Optimizing a nanobody against a Clostridium phosphate acyltransferase

Target, phosphate acyltransferase from Clostridium: MDLMKSLWEKAKSDKKKIVLAEGEEERNIEGCSKILKNELAHMILIGNKEKINETAKKLNVSIDRAEIIDPQTSEKVSTNTKEFYELRKHKGVTMEKAEQIVKDPIYFATMMVKMKDADGLVSG

Starting nanobody (both chains are numbered sequentially, with no antibody scheme): QVQLVESGGGSVQAGGSLRLSCAASGNTFSVLTMGWFRQGPGKEREGVASIRRSGGKTYYTDSVKGRFTISQDNAKNTIYLQMNSLKPEDTAMYFCAGLDYPSDDPVGTGDFDYWGRGTQVTVSS

A model of the two together, with the target as the first chain:
């Protein structure tokens, strides 16, 4: 029996949602395209949508089925900022600093997994 | 949930070098900043150096700039502190610390989320 084929069939039958924290990086866009082509996971790319699409076009790969979330403009920024601030204001964190922190792509992706908006995270 | 284990402390003469290591284990994916703090005899704990997991941006307190270097190996979930040109005033218990968000400023960071037990560094004159 081909163990690799069995693992791929299991992945295809129960696709996990994987977030790529540095979604603008060429390596991550290429990897995303391969995963989507093989139908192994649902993919989320964190970053600027225009930059990500331009890079995918330059690399001649498809990421059409990936979700792209820009932490700079995400609708969650306001709520995440307030929550972060309330948890840390006693440590001297300001609302302005909290906003900068929650917009950080690595932090944003980490929170998605923590809140179960994604099943796993790839960073770096 | 996150455990930090320091190693590499010891006794050296002034002018010598030591390299500290801190291995993180447990639920480490959310630890986005790590750093080193120290507490000398009769002194308050102070930040020494920090490093962001992603991008590797570093911060150093003024008294160690040019002598100490923080670095990381993310595959091993480990940070290091290379301490050169050691002075008796560097004598302290050195603690590894971790934080669940990106930070550049360990001086105001007595509020890190995770702490190791510390490793003693003693610099004799």
């Amino acid at each position: 029996m081909d163990l690799m084929k069995s693992l791929w069939e299991k992945a295809k039958s129960d696709k996990k949602k994987i977030v790529l924290a540095e979604g603008e990086e060429e390596r991550n866009i290429e990897g995303c395209s391969k995963i989507l082509k093989n139908e192994l996971a649902h993919m989320i790319l964190i970053g600027n949508k225009e930059k990500i699409n331009e890079t995918a076009k330059k690399l001649n790969v498809s990421i059409d089925r990936a979700e792209i979330i820009d932490p700079q403009t995400s609708e969650k920024v306001s709520t995440n900022t307030k929550e972060f601030y309330e948890l840390r204001k006693h440590k001297g964190v300001t609302m302005e600093k909290a906003e900068q922190i929650v917009k950080d792509p690595i932090y944003f992706a980490t929170m998605m997994v923590k809140m179960k908006d994604a099943d796993g995270l790839v960073s770096g | 949930q996150v455990q930090l284990v320091e190693s590499g402390g010891g006794s050296v003469q002034a002018g010598g070098s030591l390299r500290l290591s801190c291995a993180a284990s447990g639920n480490t994916f959310s630890v986005l900043t790590m750093g080193w703090f120290r507490q000398g005899p009769g002194k308050e704990r102070e930040g020494v150096a920090s490093i962001r997991r992603s991008g590797g941006k570093t911060y150093y307190t003024d008294s160690v700039k040019g002598r100490f270097t923080i670095s990381q190996d993310n595959a091993k979930n480990t940070i290091y502190l290379q301490m050169n040109s050691l002075k008796p005033e560097d004598t302290a218990m050195y603690f590894c610390a971790g934080l669940d968000y990106p930070s550049d400023d360990p001086v105001g960071t007595g509020d890190f989320d995770y702490w190791g037990r510390g490793t003693q560094v003693t610099v004799s004159s």

All structures and binding effects here are computed predictions, not measurements.

1. Here is the prediction for F29→N + Y101→W: binding is down. In the parent sequence, for now the starting nanobody, F29 of CDR1 rests against target T110 and V113, while Y101 of CDR3 lies among target F84, R88, I101 and Y107. The candidate cannot be placed reliably on the target. Losing one ring or enlarging the other could each spoil the fit.

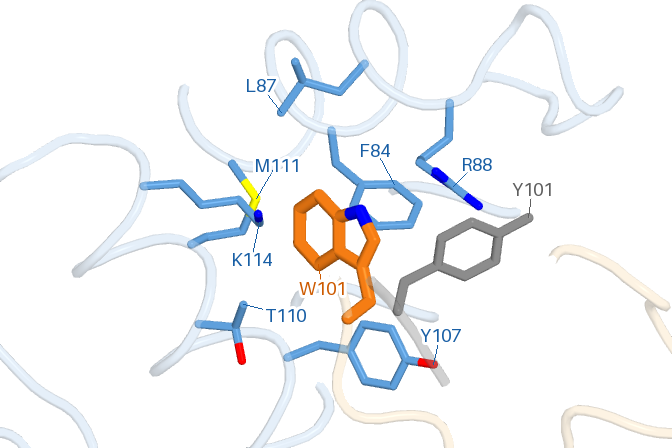
Y101→W near target F84, R88 and Y107, with the old side chain gray, the new one orange and target residues blue. Throughout, dashed lines are the polar contacts of just the one model drawn; the description keeps to bonds found in a majority of the models.

2. Predicted binding after L32→V + R52→N + D111→E: reduced. In the parent sequence, L32 leans on target I106 and Y107, R52 of CDR2 grazes target D104, and D111 makes a backbone hydrogen bond with target K91. No dependable complex emerges. Shorter side chains at 32 and 52 may fail to reach the target, but the effects cannot be separated.

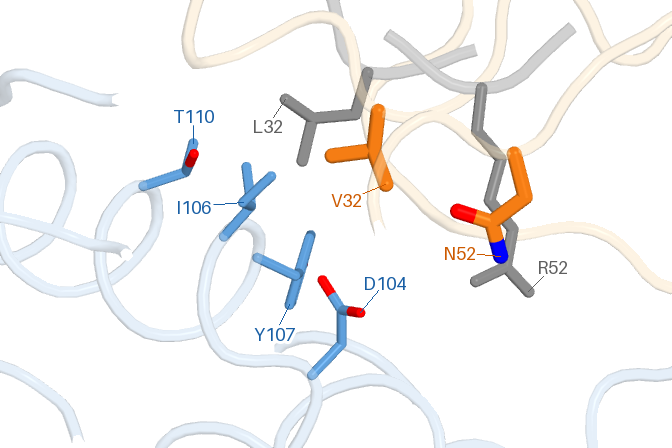
L32→V + R52→N beside target D104, I106 and Y107.

3. Variant F29→N + Y101→F is predicted to be affinity-lowering. Phenylalanine keeps the ring at binder position 101 and drops only the hydroxyl, yet the binding geometry is again uncertain. The shared F29→N, a polar replacement at a nonpolar contact, is a natural suspect, although both substitutes for tyrosine could also be harmful.

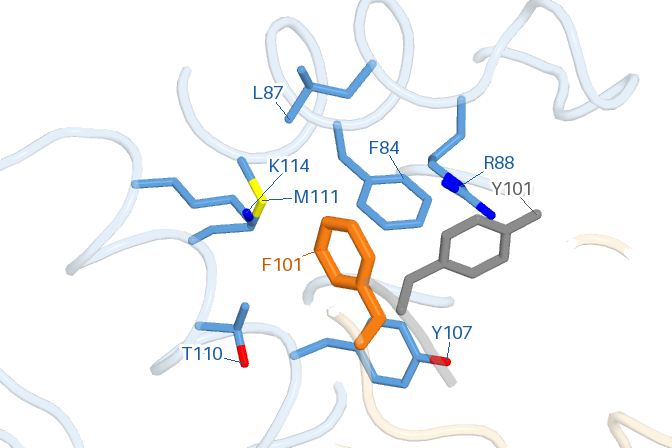
Y101→F among target F84, R88 and Y107.

4. A note on D111→E: it improves predicted affinity. This CDR3 residue keeps its charge and its backbone hydrogen bond with target K91, and elsewhere binder R52 gains a salt bridge to target D104. The benefit may therefore be indirect, through a shift in how the nanobody sits. The result also points to L32→V or R52→N as the trouble in candidate 2. This becomes the parent sequence.

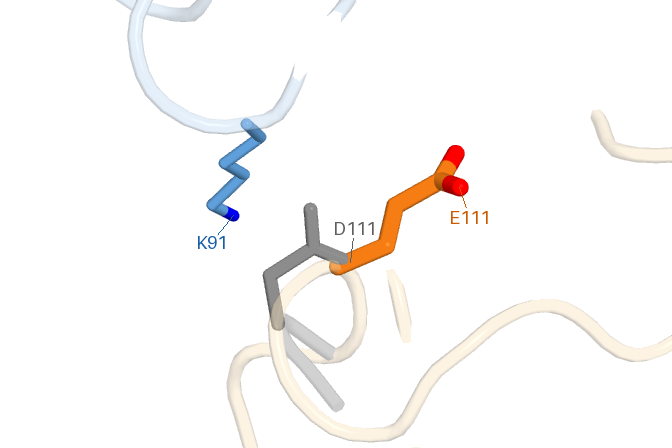
D111→E next to target K91.

5. The bottom line on L32→N + G110→P: much poorer predicted binding. Leucine sits against target Y107, whereas asparagine only brushes that patch. In CDR3, proline gives up glycine's faint contact with target K91, and neighboring E111 loses its hydrogen bond. Binder F29 also leaves target L121, though binder D113 gains a salt bridge to target R88. Lost hydrophobic packing and a constrained backbone are both plausible causes.

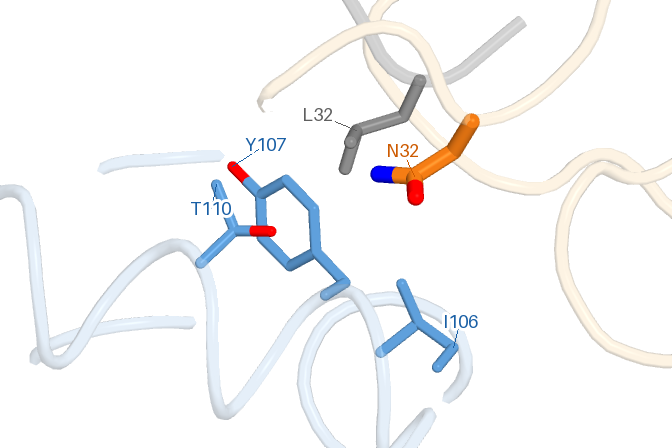
L32→N facing target I106, Y107 and T110.

6. F29→V + R52→K + P102→D appears, in the model, to impair binding severely. In the parent sequence, F29 covers target T110, V113 and L121, R52 pairs with target D104, and P102 lies against target D104 and Y107. The candidate has no trustworthy placement. Valine offers less surface than phenylalanine, and an aspartate at 102 might repel target D104.

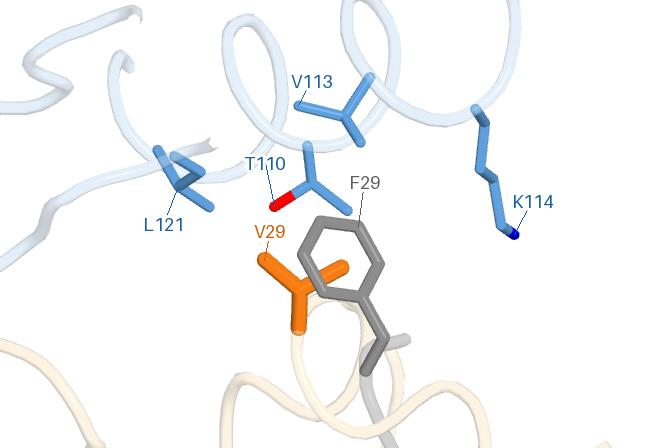
F29→V near target T110, V113 and L121.

7. The prediction for F29→Q + S54→W + P102→W is that binding is sharply down. Binder S54, in CDR2, ordinarily touches target I106 and hydrogen-bonds to the backbone of target G124. With no reliable structure, we can only infer that the tryptophans crowd sites held by small residues, or that glutamine cannot replace the ring at 29.

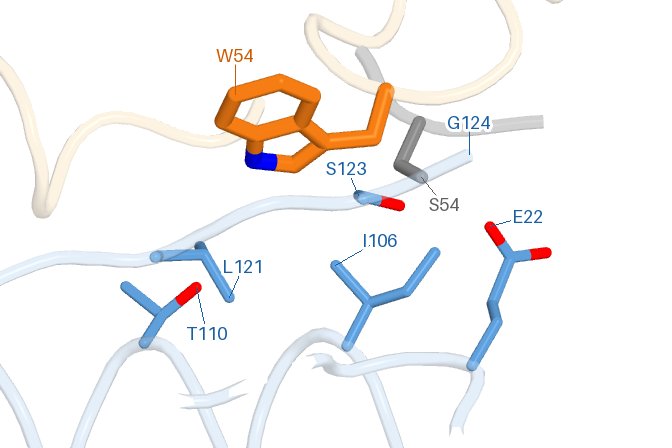
S54→W beside target I106, S123 and G124.

8. Computed binding after S30→W + G110→W: reduced. Both original residues make only glancing contacts. Binder W30 now lies against target T110 and K114, W110 reaches target V93, and L32 gains contact with target T110. These contacts do not explain the loss, a reminder that more packing need not make a better design.

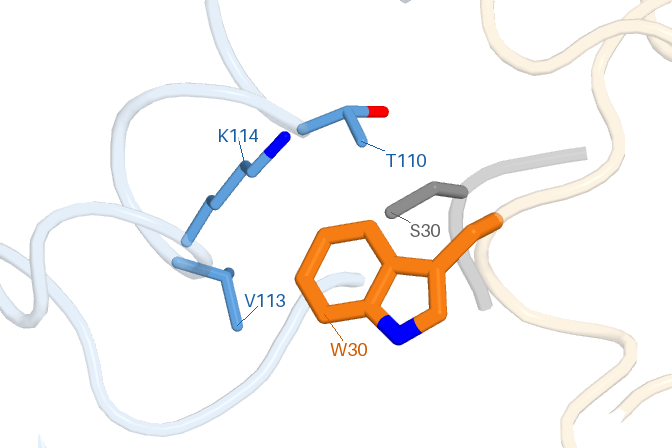
S30→W alongside target T110, V113 and K114.

9. Variant R52→P + S54→R is modelled as roughly affinity-preserving. Proline abandons the salt bridge to target D104. Binder R54 stays against target I106 and hydrogen-bonds to target S123, where serine used G124, while the binder's own D104 gains a salt bridge to target K97. Gains may offset losses, and the parent sequence stays as it is.

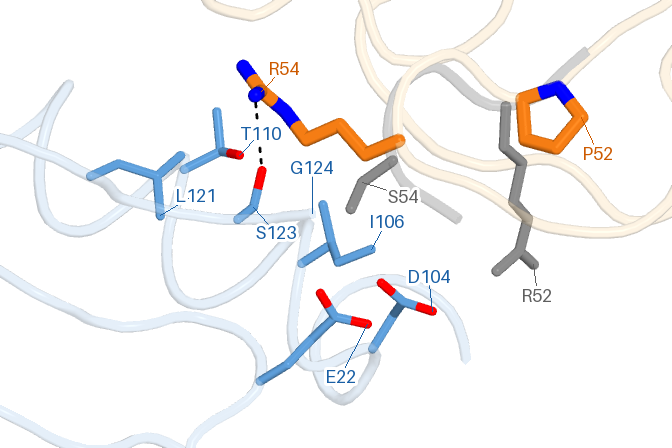
R52→P + S54→R near target D104, I106, S123 and G124.

10. A note on S54→D + D105→E: together they improve predicted affinity. Binder D54 loses serine's hydrogen bond and sits near the like charge of target D104, while E105 in CDR3 just reaches target K97. Neither explains the gain. Elsewhere, binder P102 meets target I106, binder D113 replaces D100 as the salt-bridge partner of target R88, and binder E111 loses its bond to target K91. This rearrangement may be what helps. Both mutations enter the parent sequence.

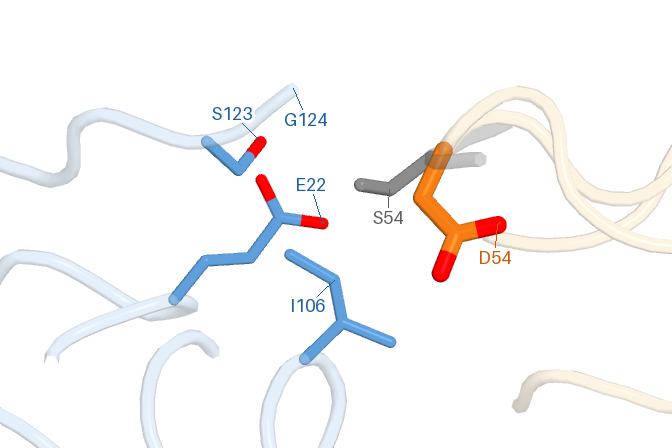
S54→D among target E22, I106, S123 and G124.

11. The bottom line on Y101→K + D113→Y: far poorer predicted binding. The mutations remove the ring lodged among target F84, R88, I101 and Y107, along with the carboxylate bridging target R88 and K91. The model finds no convincing complex. Either loss could matter, and lysine would also bring positive charge toward target R88.

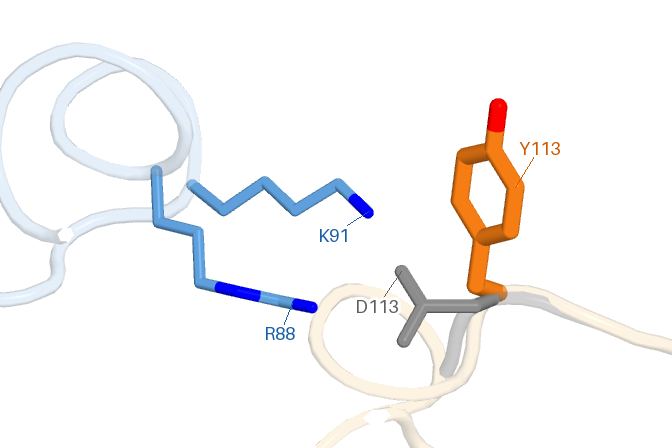
D113→Y near target R88 and K91, with the variant laid onto the parent sequence's pose.

12. D54→L + L99→F appears to impair modelled binding greatly. Leucine removes a charge close to target D104, which ought to ease repulsion, and phenylalanine enlarges a CDR3 residue that only skims target R88. The candidate cannot be positioned with confidence, so contacts offer no explanation.

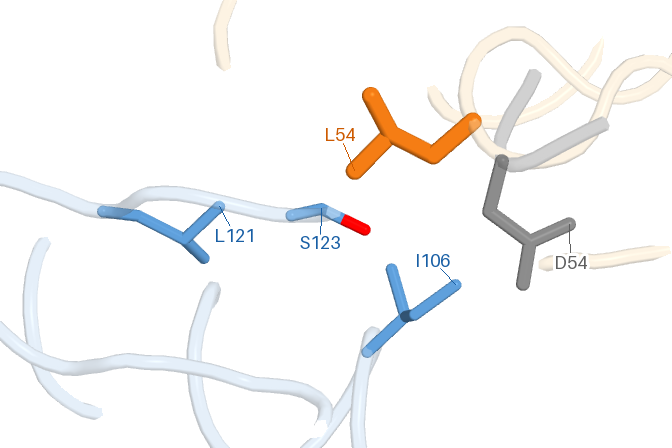
D54→L beside target I106, L121 and S123.

13. Here is the prediction for S30→Y: binding is essentially flat. Serine hardly reaches target T110, whereas tyrosine lies along both T110 and K114. However, binder F29 loses contact with target K114, and binder L32 with target I106. CDR1 seems to trade one set of contacts for another, and the mutation is not kept.

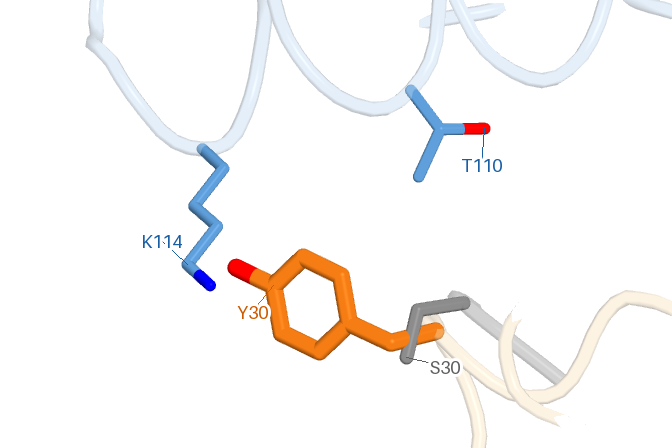
S30→Y next to target T110 and K114.

14. Predicted binding after L99→W + D100→E + Y101→M: greatly reduced. Binder L99 and D100 are marginal contacts near target R88, while Y101 is well engaged. No reliable arrangement is found. Replacing a flat ring with flexible methionine is a plausible cause, though the bulk of tryptophan could also distort CDR3.

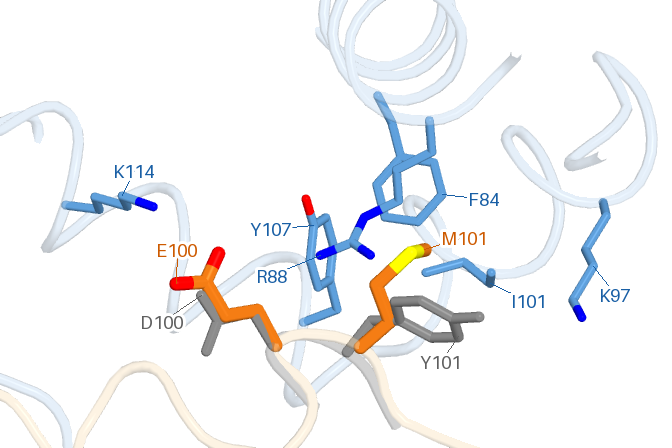
D100→E + Y101→M near target F84, R88, I101 and Y107, with the variant laid onto the parent sequence's pose.

15. Variant S30→Y + D100→E is predicted to be affinity-enhancing. Binder Y30 again covers target T110 and K114, and F29 again gives up the latter. Binder E100, like the aspartate, only grazes target R88 and Y107, but binder E111 gains a backbone hydrogen bond with R88. Since S30→Y alone is neutral, D100→E seems to contribute, at least alongside Y30, perhaps by adjusting CDR3. Both join the parent sequence.

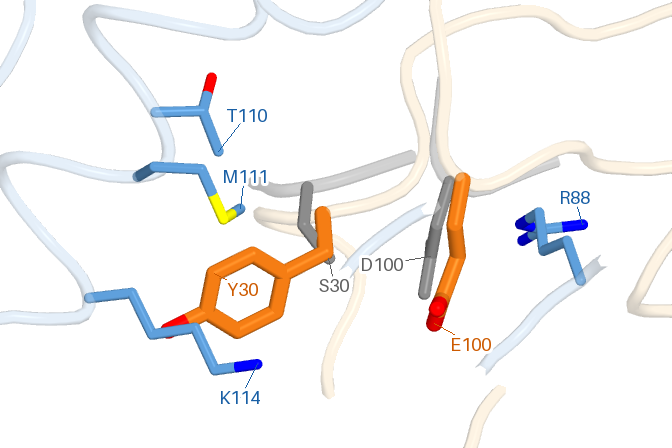
S30→Y + D100→E with target R88, T110 and K114.

16. A note on D54→H + D113→H: the pair weakens predicted affinity. Binder H54 removes a negative charge near target E22 and D104, keeps contact with target I106 and hydrogen-bonds to target S123, all seemingly favorable. Binder H113, however, loses the salt bridges to target R88 and K91. That loss is the likelier cause, since mostly neutral histidine is a poor stand-in for a carboxylate.

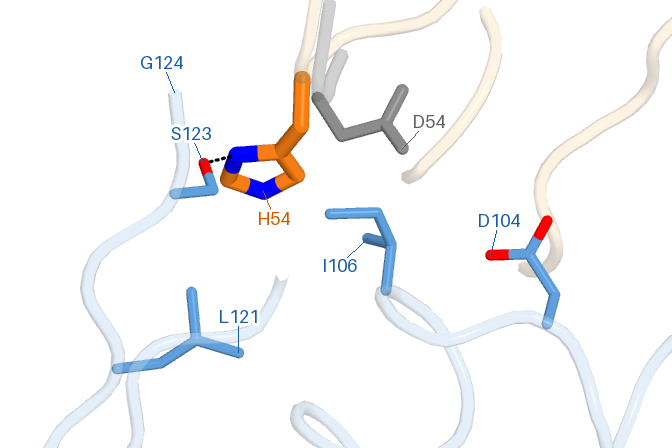
D54→H near target D104, I106 and S123.

17. The bottom line on G55→N + P106→E + G110→D: improved predicted binding. Binder positions 55 and 106 have no lasting target contact before or after, D110 touches target K91 as lightly as glycine does, and binder L32 loses contact with target T110. The contacts do not account for the gain, though added negative charge may attract target R88, K91 and K97 from a distance. All three mutations are kept.

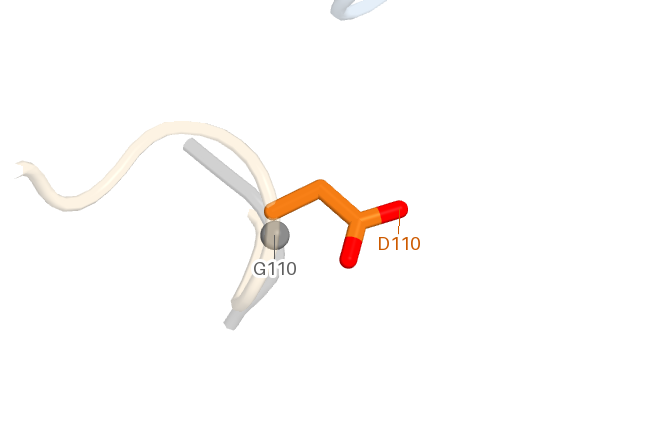
G110→D, with no target residue close enough to be drawn.

Candidate 17 is the best design overall, and its predicted binding is far better than that of the starting nanobody. It carries S30→Y + S54→D + G55→N + D100→E + D105→E + P106→E + G110→D + D111→E, and its interface is modelled with confidence.

Final sequence: QVQLVESGGGSVQAGGSLRLSCAASGNTFYVLTMGWFRQGPGKEREGVASIRRDNGKTYYTDSVKGRFTISQDNAKNTIYLQMNSLKPEDTAMYFCAGLEYPSDEEVGTDEFDYWGRGTQVTVSS

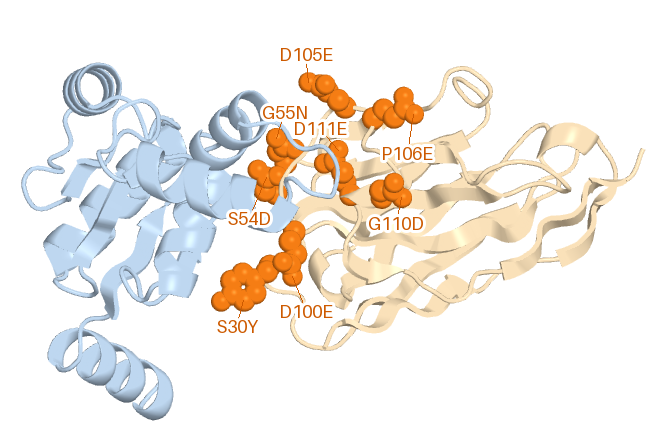
The final complex, with the target pale blue, the binder pale orange and side chains that differ from the start as orange spheres.

Against this target, the predictions favor aromatic and nonpolar side chains on the helical surface. Binder Y101 sits among target F84, R88, I101 and Y107, with binder L32 and P102 also against Y107. Binder F29 covers target T110, V113 and L121, and binder Y30 extends the patch to target K114. Every candidate that replaces F29, L32, Y101 or P102 fares worse, although none of these is changed alone.

Around that core, the predictions favor acidic residues in CDR3. Binder D113 pairs with target R88 and K91, and binder E111, the only mutation to help by itself, ends up with a salt bridge to target K97 and a backbone hydrogen bond to target R88. CDR2 is less clear-cut: binder R52 pairs with target D104 but is dispensable alongside S54→R, and binder D54 rests on target I106 despite the nearby negative charge of target E22.

The predictions thus favor keeping the core and tuning the acidic residues around it. They argue against smaller or more polar core residues, against losing the carboxylate at binder position 113, and against adding tryptophans simply to gain contact.